Biochemist: Which surface does this nanobody cover on HypA, the bacterial hydrogenase maturation factor?

The target sequence is: MHETSIVNSIMRTLEQEFEREKLNKMKAIHLKVGVLSNIEPRLLHNAYSAYHLSNPGYHHVELHIESTPLKIQCEVCNHITDVQNYRFICENCDRPSKNVIQGEEMLIHKVEFED

The starting nanobody is: EVQLVESGGGLVQPGGSLRLSCAASGRTISNYALAWYRQAPGKGRELVAGITSGGRTDYADSVKGRFTISRDNAKNTLYLQMNSLRPEDTAVYYCVASLLALDLNGKLAFGDDSYWGQGTLVTVSS

Folding the sequences together gives this model.
Amino acid sequence: MHETSIVNSIMRTLEQEFEREKLNKMKAIHLKVGVLSNIEPRLLHNAYSAYHLSNPGYHHVELHIESTPLKIQCEVCNHITDVQNYRFICENCDRPSKNVIQGEEMLIHKVEFED
Amino acid sequence: EVQLVESGGGLVQPGGSLRLSCAASGRTISNYALAWYRQAPGKGRELVAGITSGGRTDYADSVKGRFTISRDNAKNTLYLQMNSLRPEDTAVYYCVASLLALDLNGKLAFGDDSYWGQGTLVTVSS
């Protein structure tokens, strides 16, 4: 349900942004989704496949999803930590950090068009 | 590679006006989404105004009706007209560009791979 809504929102957004002639040349959509975005890439792919059944004009358009890892930057020592298992603790000084610098993305990152 | 250079910042009295410019080089900006962000001392960067490659604009609530974003693709330049300036508008203003800058809800959002300028300081003070 959530993923179906996201696919519809993506396609509506692209239809608002580009003219029909350009949309007809669309080849691939690239998304960036962070681990904190609550978007499951596998489920989003499933929703996209279902979207093609109701919207066959886009059946040739590939969906590519990049999942971005979670990173914090410590407010004390400025060390950047790749967060594992949602442990928001600086690996250098062992202090917790709320300064998330990567992992919250929900972007339509790139669209490829035919030449 | 896109390079962005802001200008037009300065000191202005409350109620005054400034026009910021962002000159782009390296590539034409006609296919880019563009925006102005600002960062006040001790605060994070916040979106002020954005304009998509198709010309759709979006504004922070705090600046609606006072600020106008525009682009001139022929001059490869982004502008921000700031009217009725208030002390809370004091910040470093940054120009940003990306080929596609949309979140999954269709709102402007600029990721890590966007191009950013160095910033221009705007101070609104008596």

Structural biologist: It covers a target helix bearing I6, I10, T13 and E17, and a target strand running from M106 to K110. The binder's CDR3 lies against both, while CDR2 reaches target E17. Numbering is sequential along each chain and follows no antibody scheme. All the structures and binding effects here are computed, not measured.

Biochemist: How is binding affected by G to H at position 106 of the binder?

Structural biologist: Negatively, by prediction, so the starting design remains the current lead. This CDR3 glycine only grazes target T13. There may be little room for a ring, but the mutant has no reliable pose to confirm that.

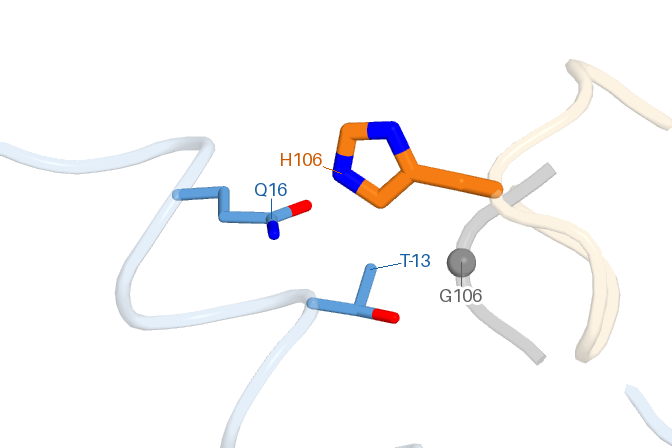
G to H at position 106, with the old residue gray, the new one orange, and target T13 and Q16 blue. Only one of the repeated predictions is pictured each time, with dashes for its possible hydrogen bonds; the description keeps to bonds found in a majority of the models.

Biochemist: Does L to V at position 104 make a better or a worse binder?

Structural biologist: A far better one, as modelled, and it becomes the current lead. This CDR3 leucine rests against target I6, I10 and M106, and its backbone hydrogen-bonds to target S9 and M106. Valine keeps all but the I6 contact in this model. Elsewhere, binder D112 gains a salt bridge to target K32, while binder T52 and L102 let go of target E17 and T13, respectively. A compact side chain may fit this hydrophobic patch more easily, though the contacts hardly explain so large a gain.

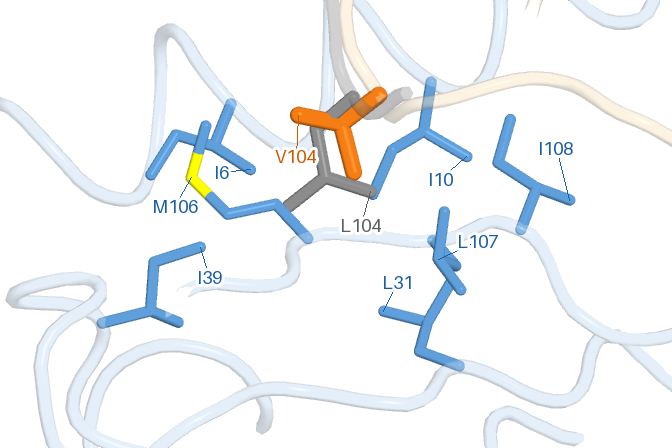
L to V at position 104, with target I6, I10, M106 and I108.

Biochemist: Is binding lost with N to P at position 105?

Structural biologist: Yes, predicted binding declines. The CDR3 asparagine brushes target S9, T13 and M106, whereas proline makes no lasting contact and the binder sits differently. Proline restricts the backbone and lacks an amide hydrogen, which may distort the loop.

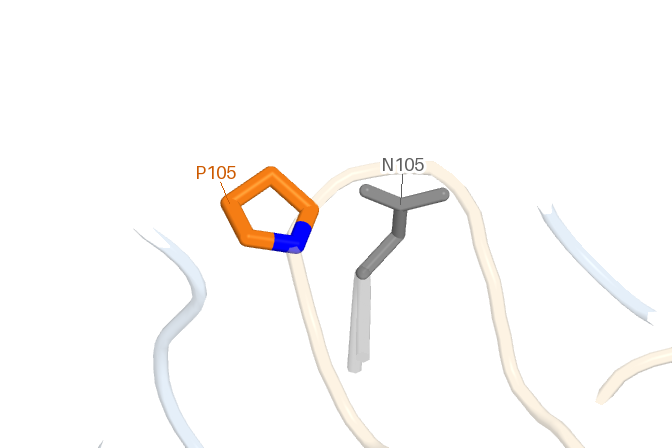
N to P at position 105, with the earlier binder laid onto the new pose.

Biochemist: Would R to M at position 56 help or hurt the interaction?

Structural biologist: Neither, really, in the prediction, so arginine stays. Methionine gives up the CDR2 salt bridge to target E17. Meanwhile, binder Q39 gains a hydrogen bond to target Q73, and binder D113 replaces D112 as the partner of target K32. Either the lost bridge matters little or these shifts offset it.

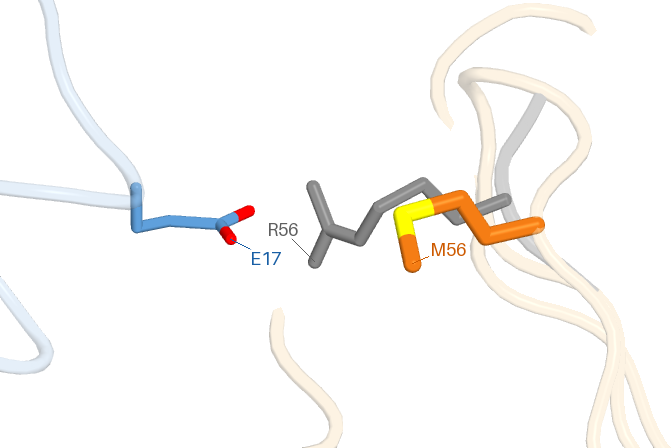
R to M at position 56, with target E17.

Biochemist: What does D to N at position 112 do to binding?

Structural biologist: It improves predicted binding, and this mutant becomes the current lead. The CDR3 aspartate pairs with target K32. Neutral asparagine instead hydrogen-bonds to the backbone of target I101, and binder D113 takes over the salt bridge. One acid seems enough for that lysine, and an amide can donate a hydrogen bond where a carboxylate cannot.

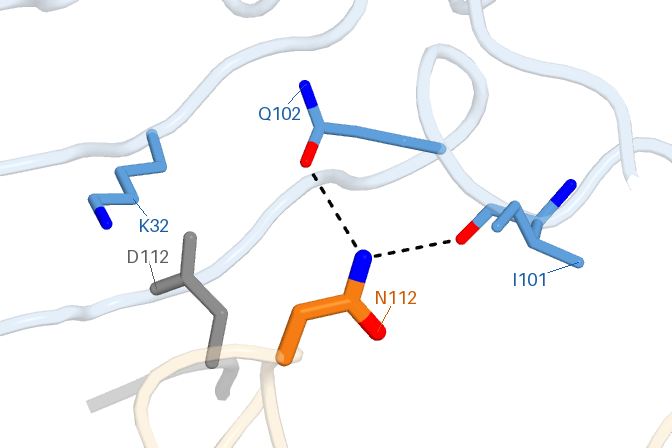
D to N at position 112, with target K32, I101 and Q102.

Biochemist: Is the binder better or worse with A to G at position 101?

Structural biologist: Better, as computed, so glycine joins the current lead. Neither residue holds a contact with the target, but binder L100 now meets target F18, and binder R56 forms its intermittent bridge to target E17. The benefit is probably indirect, with glycine's flexibility letting CDR3 settle.

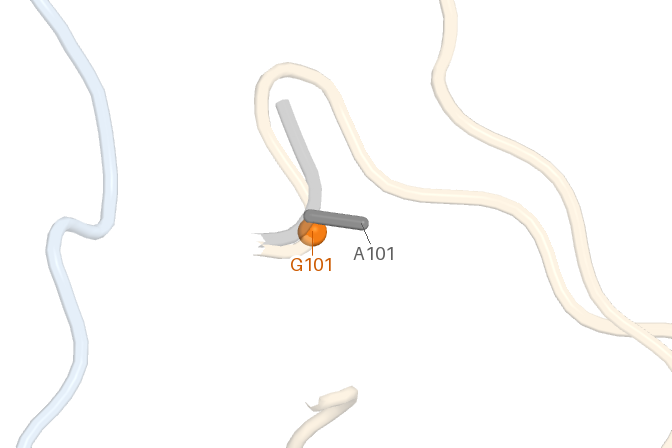
A to G at position 101 of the binder.

Biochemist: Does binding drop with V to L at position 104?

Structural biologist: Yes, it is predicted to drop, so valine stays. In the current lead, valine touches target I6, I10 and M106. Leucine keeps the backbone hydrogen bonds but trades target I6 for L107, while the backbone of binder G54 gains a hydrogen bond to target E17. Again, the longer side chain appears to fit less well.

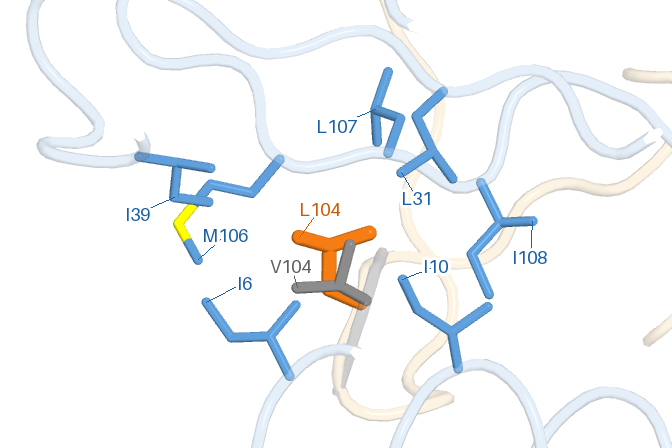
V to L at position 104, with target I6, I10, M106 and L107.

Biochemist: Would D to E at position 103 help or hurt?

Structural biologist: It is expected to hurt badly. This CDR3 aspartate only skims target M106, L107 and I108, and the glutamate mutant cannot be placed with confidence. Such light contacts don't explain the loss. Since the charge is unchanged, the shorter side chain may matter for loop shape.

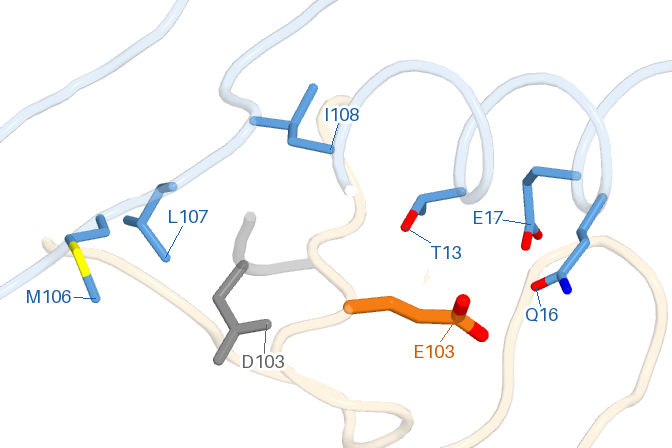
D to E at position 103, laid onto the earlier pose, with target T13, M106, L107 and I108.

Biochemist: How does binding respond to N to D at position 112?

Structural biologist: Negatively, in the model. Asparagine now lightly touches target I101 and Q102, while aspartate grazes only Q102. Binder D113 gains packing and a hydrogen bond with target H109, but that apparently doesn't make up for restoring the charge.

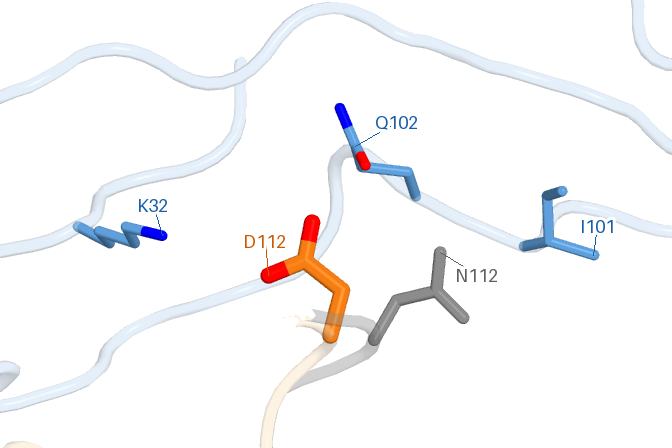
N to D at position 112, with target K32, I101 and Q102.

Biochemist: Does V to P at position 104 give a better or a worse binder?

Structural biologist: Neither; predicted binding stays comparable, and the current lead keeps valine. Proline covers the same target I6, I10 and M106, though a backbone hydrogen bond to target T13 replaces those to S9 and M106. That suggests compact hydrophobic packing matters more here than those particular bonds.

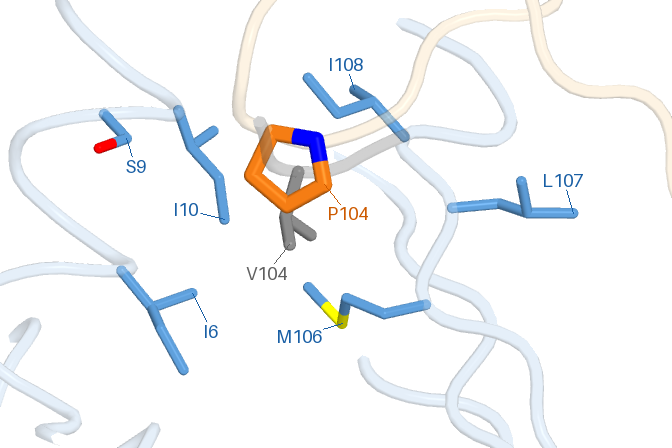
V to P at position 104, with target I6, S9, I10 and M106.

Biochemist: Is binding lost with D to W at position 113?

Structural biologist: Yes, computed binding falls sharply. The CDR3 aspartate forms the salt bridge to target K32, and tryptophan finds no stable partner. With binder position 112 already neutral, the mutation probably leaves that lysine unpaired, and the added bulk may also interfere.

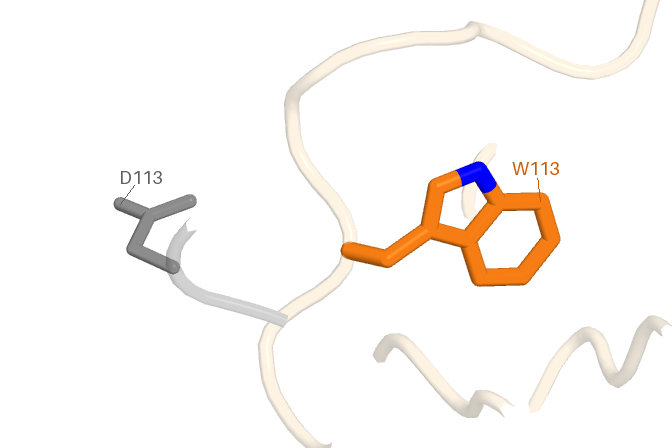
D to W at position 113, with the earlier binder laid onto the new pose.

Biochemist: Would L to N at position 102 help or hurt the interaction?

Structural biologist: Hurt, and by a large predicted margin. Both residues make a backbone-to-backbone hydrogen bond from CDR3 to target I108, but leucine leans on target E17 and asparagine on target T13. The loss therefore seems to come from putting a polar amide where a hydrophobic side chain lies against the helix.

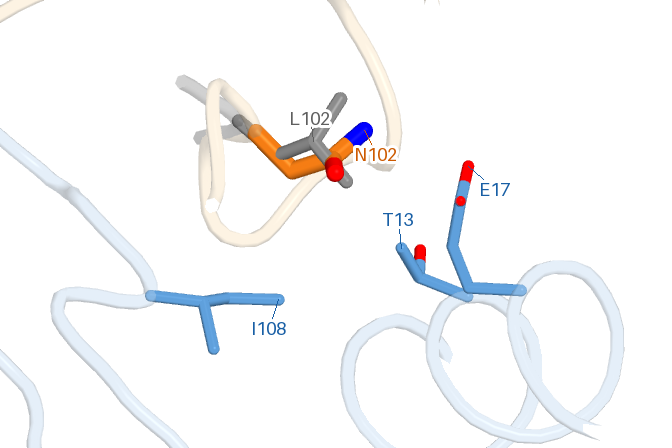
L to N at position 102, with target T13, E17 and I108.

Biochemist: How is binding affected by N to G at position 112?

Structural biologist: It is predicted to weaken. Glycine loses asparagine's light contacts with target I101 and Q102, although binder G54 gains a backbone hydrogen bond to target E17. So being neutral seems insufficient here, and the amide itself probably contributes.

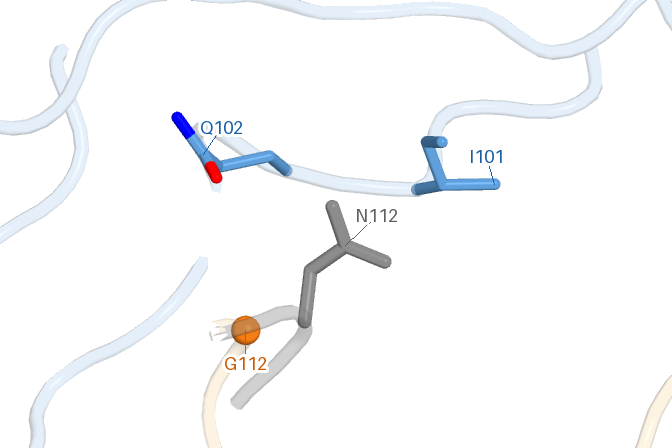
N to G at position 112, with target I101 and Q102.

Biochemist: Does D to Y at position 103 make the binder better or worse?

Structural biologist: Far worse, by prediction. Aspartate sits at the fringe of target M106, L107 and I108, and the tyrosine mutant gives no trustworthy pose to compare. As with glutamate, a larger residue may disrupt the loop.

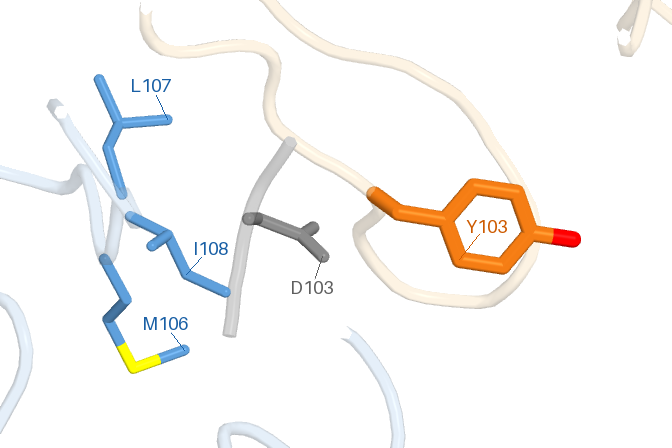
D to Y at position 103, laid onto the earlier pose, with target M106, L107 and I108.

Biochemist: Is binding lost with L to Y at position 99?

Structural biologist: No, the prediction is a gain, and this mutant becomes the current lead. The CDR3 leucine scarcely reaches target H109 and K110, while tyrosine lies against both. Its broad ring plausibly suits the histidine ring and the lysine's hydrocarbon stem.

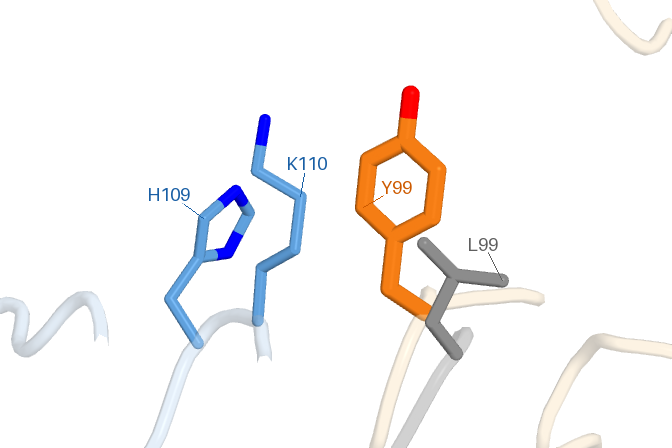
L to Y at position 99, with target H109 and K110.

Biochemist: Would L to K at position 100 help or hurt?

Structural biologist: It hurts modelled binding greatly. This CDR3 leucine nestles against target F18 and I108, and the lysine mutant has no dependable pose. Burying a positive charge on that hydrophobic patch, near target K110, is likely to be costly.

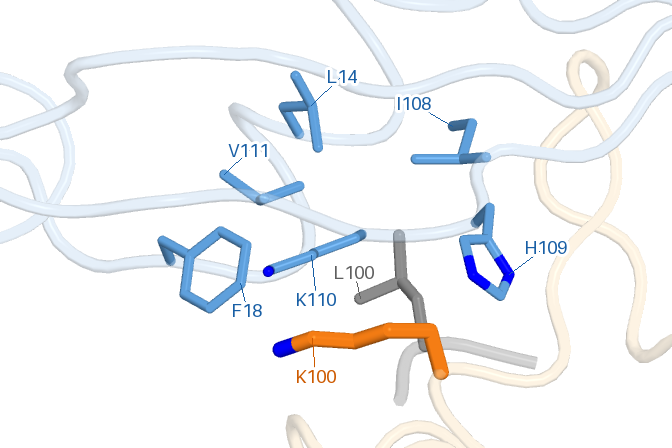
L to K at position 100, with target L14, F18, I108 and K110.

Biochemist: With binder Y99 in place, how does N to D at position 112 affect binding?

Structural biologist: Very negatively, as computed. Here asparagine rests on target I101 and hydrogen-bonds to target Q102, whereas aspartate merely brushes target K32 and Q102. Binder Y99 also loses its packing with target H109, as does binder D113 with target K32. New contacts from binder T52 to target E17 and binder D113 to target H109 apparently cannot compensate. The larger penalty may reflect how much more this lead has to lose.

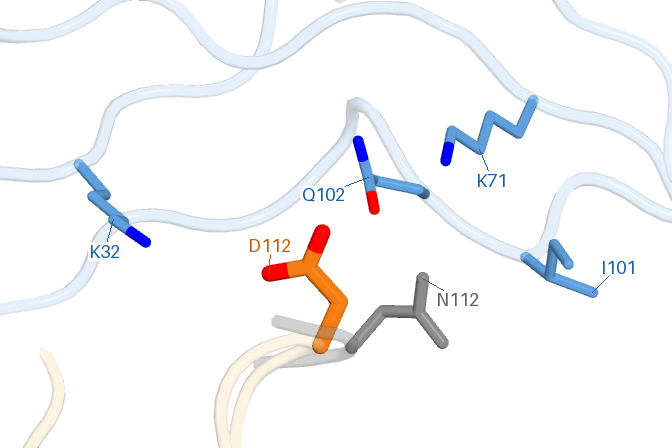
N to D at position 112, with target K32, K71, I101 and Q102.

Biochemist: Is the binder better or worse with N to G at position 105?

Structural biologist: Neither; expected binding is about the same, so asparagine stays. Both residues just graze target S9 and T13. The side chain seems dispensable, which fits the idea that proline's effect here comes from the backbone.

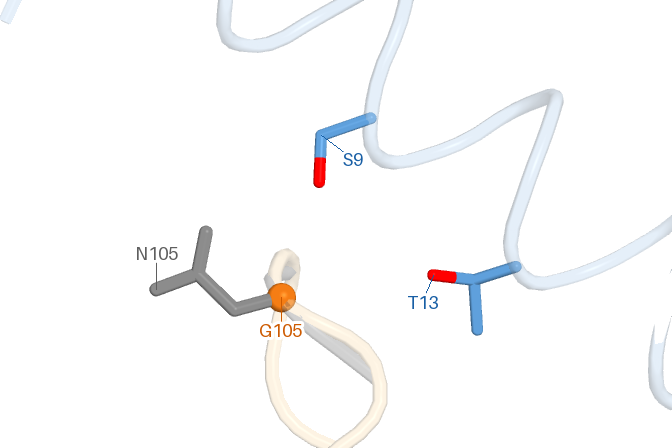
N to G at position 105, with target S9 and T13.

Biochemist: Which design comes out best overall?

Structural biologist: The one combining L to Y at position 99, A to G at position 101, L to V at position 104 and D to N at position 112. It is predicted to bind far better than the start, with a confidently modelled interface.

Its sequence is: EVQLVESGGGLVQPGGSLRLSCAASGRTISNYALAWYRQAPGKGRELVAGITSGGRTDYADSVKGRFTISRDNAKNTLYLQMNSLRPEDTAVYYCVASYLGLDVNGKLAFGNDSYWGQGTLVTVSS

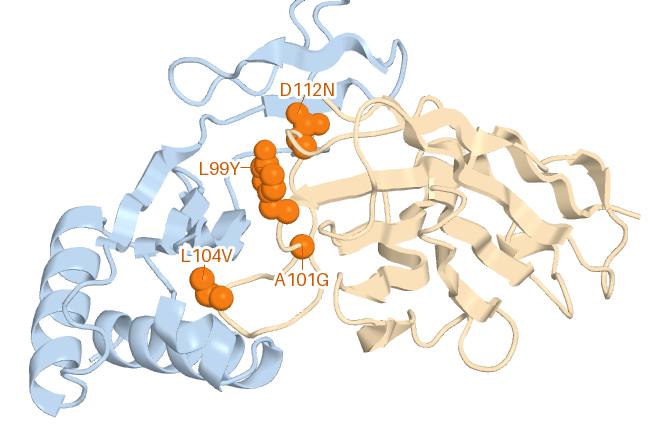
The whole final complex, with the target pale blue, the binder pale orange and the side chains that differ from the start as orange spheres.

Biochemist: So what does this target want from a binder?

Structural biologist: The predictions favor a CDR3 that hydrogen-bonds to the backbone of target M106 and I108 while covering the nearby hydrophobic surface. That means binder Y99 against target H109 and K110, binder L100 against target F18 and I108, and binder L102 against the helix. A compact valine or proline at binder position 104 suits target I6, I10 and M106. On the polar side, they favor an amide at binder position 112, beside target I101 and Q102, and an acid at binder position 113 for target K32.

Elsewhere in the binder, they favor G101, D103 and G106, perhaps for loop shape, and tolerate methionine at 56 or glycine at 105. They argue against lysine at 100, asparagine at 102, larger residues at 103, leucine at 104, proline at 105, histidine at 106, aspartate or glycine at 112, and tryptophan at 113.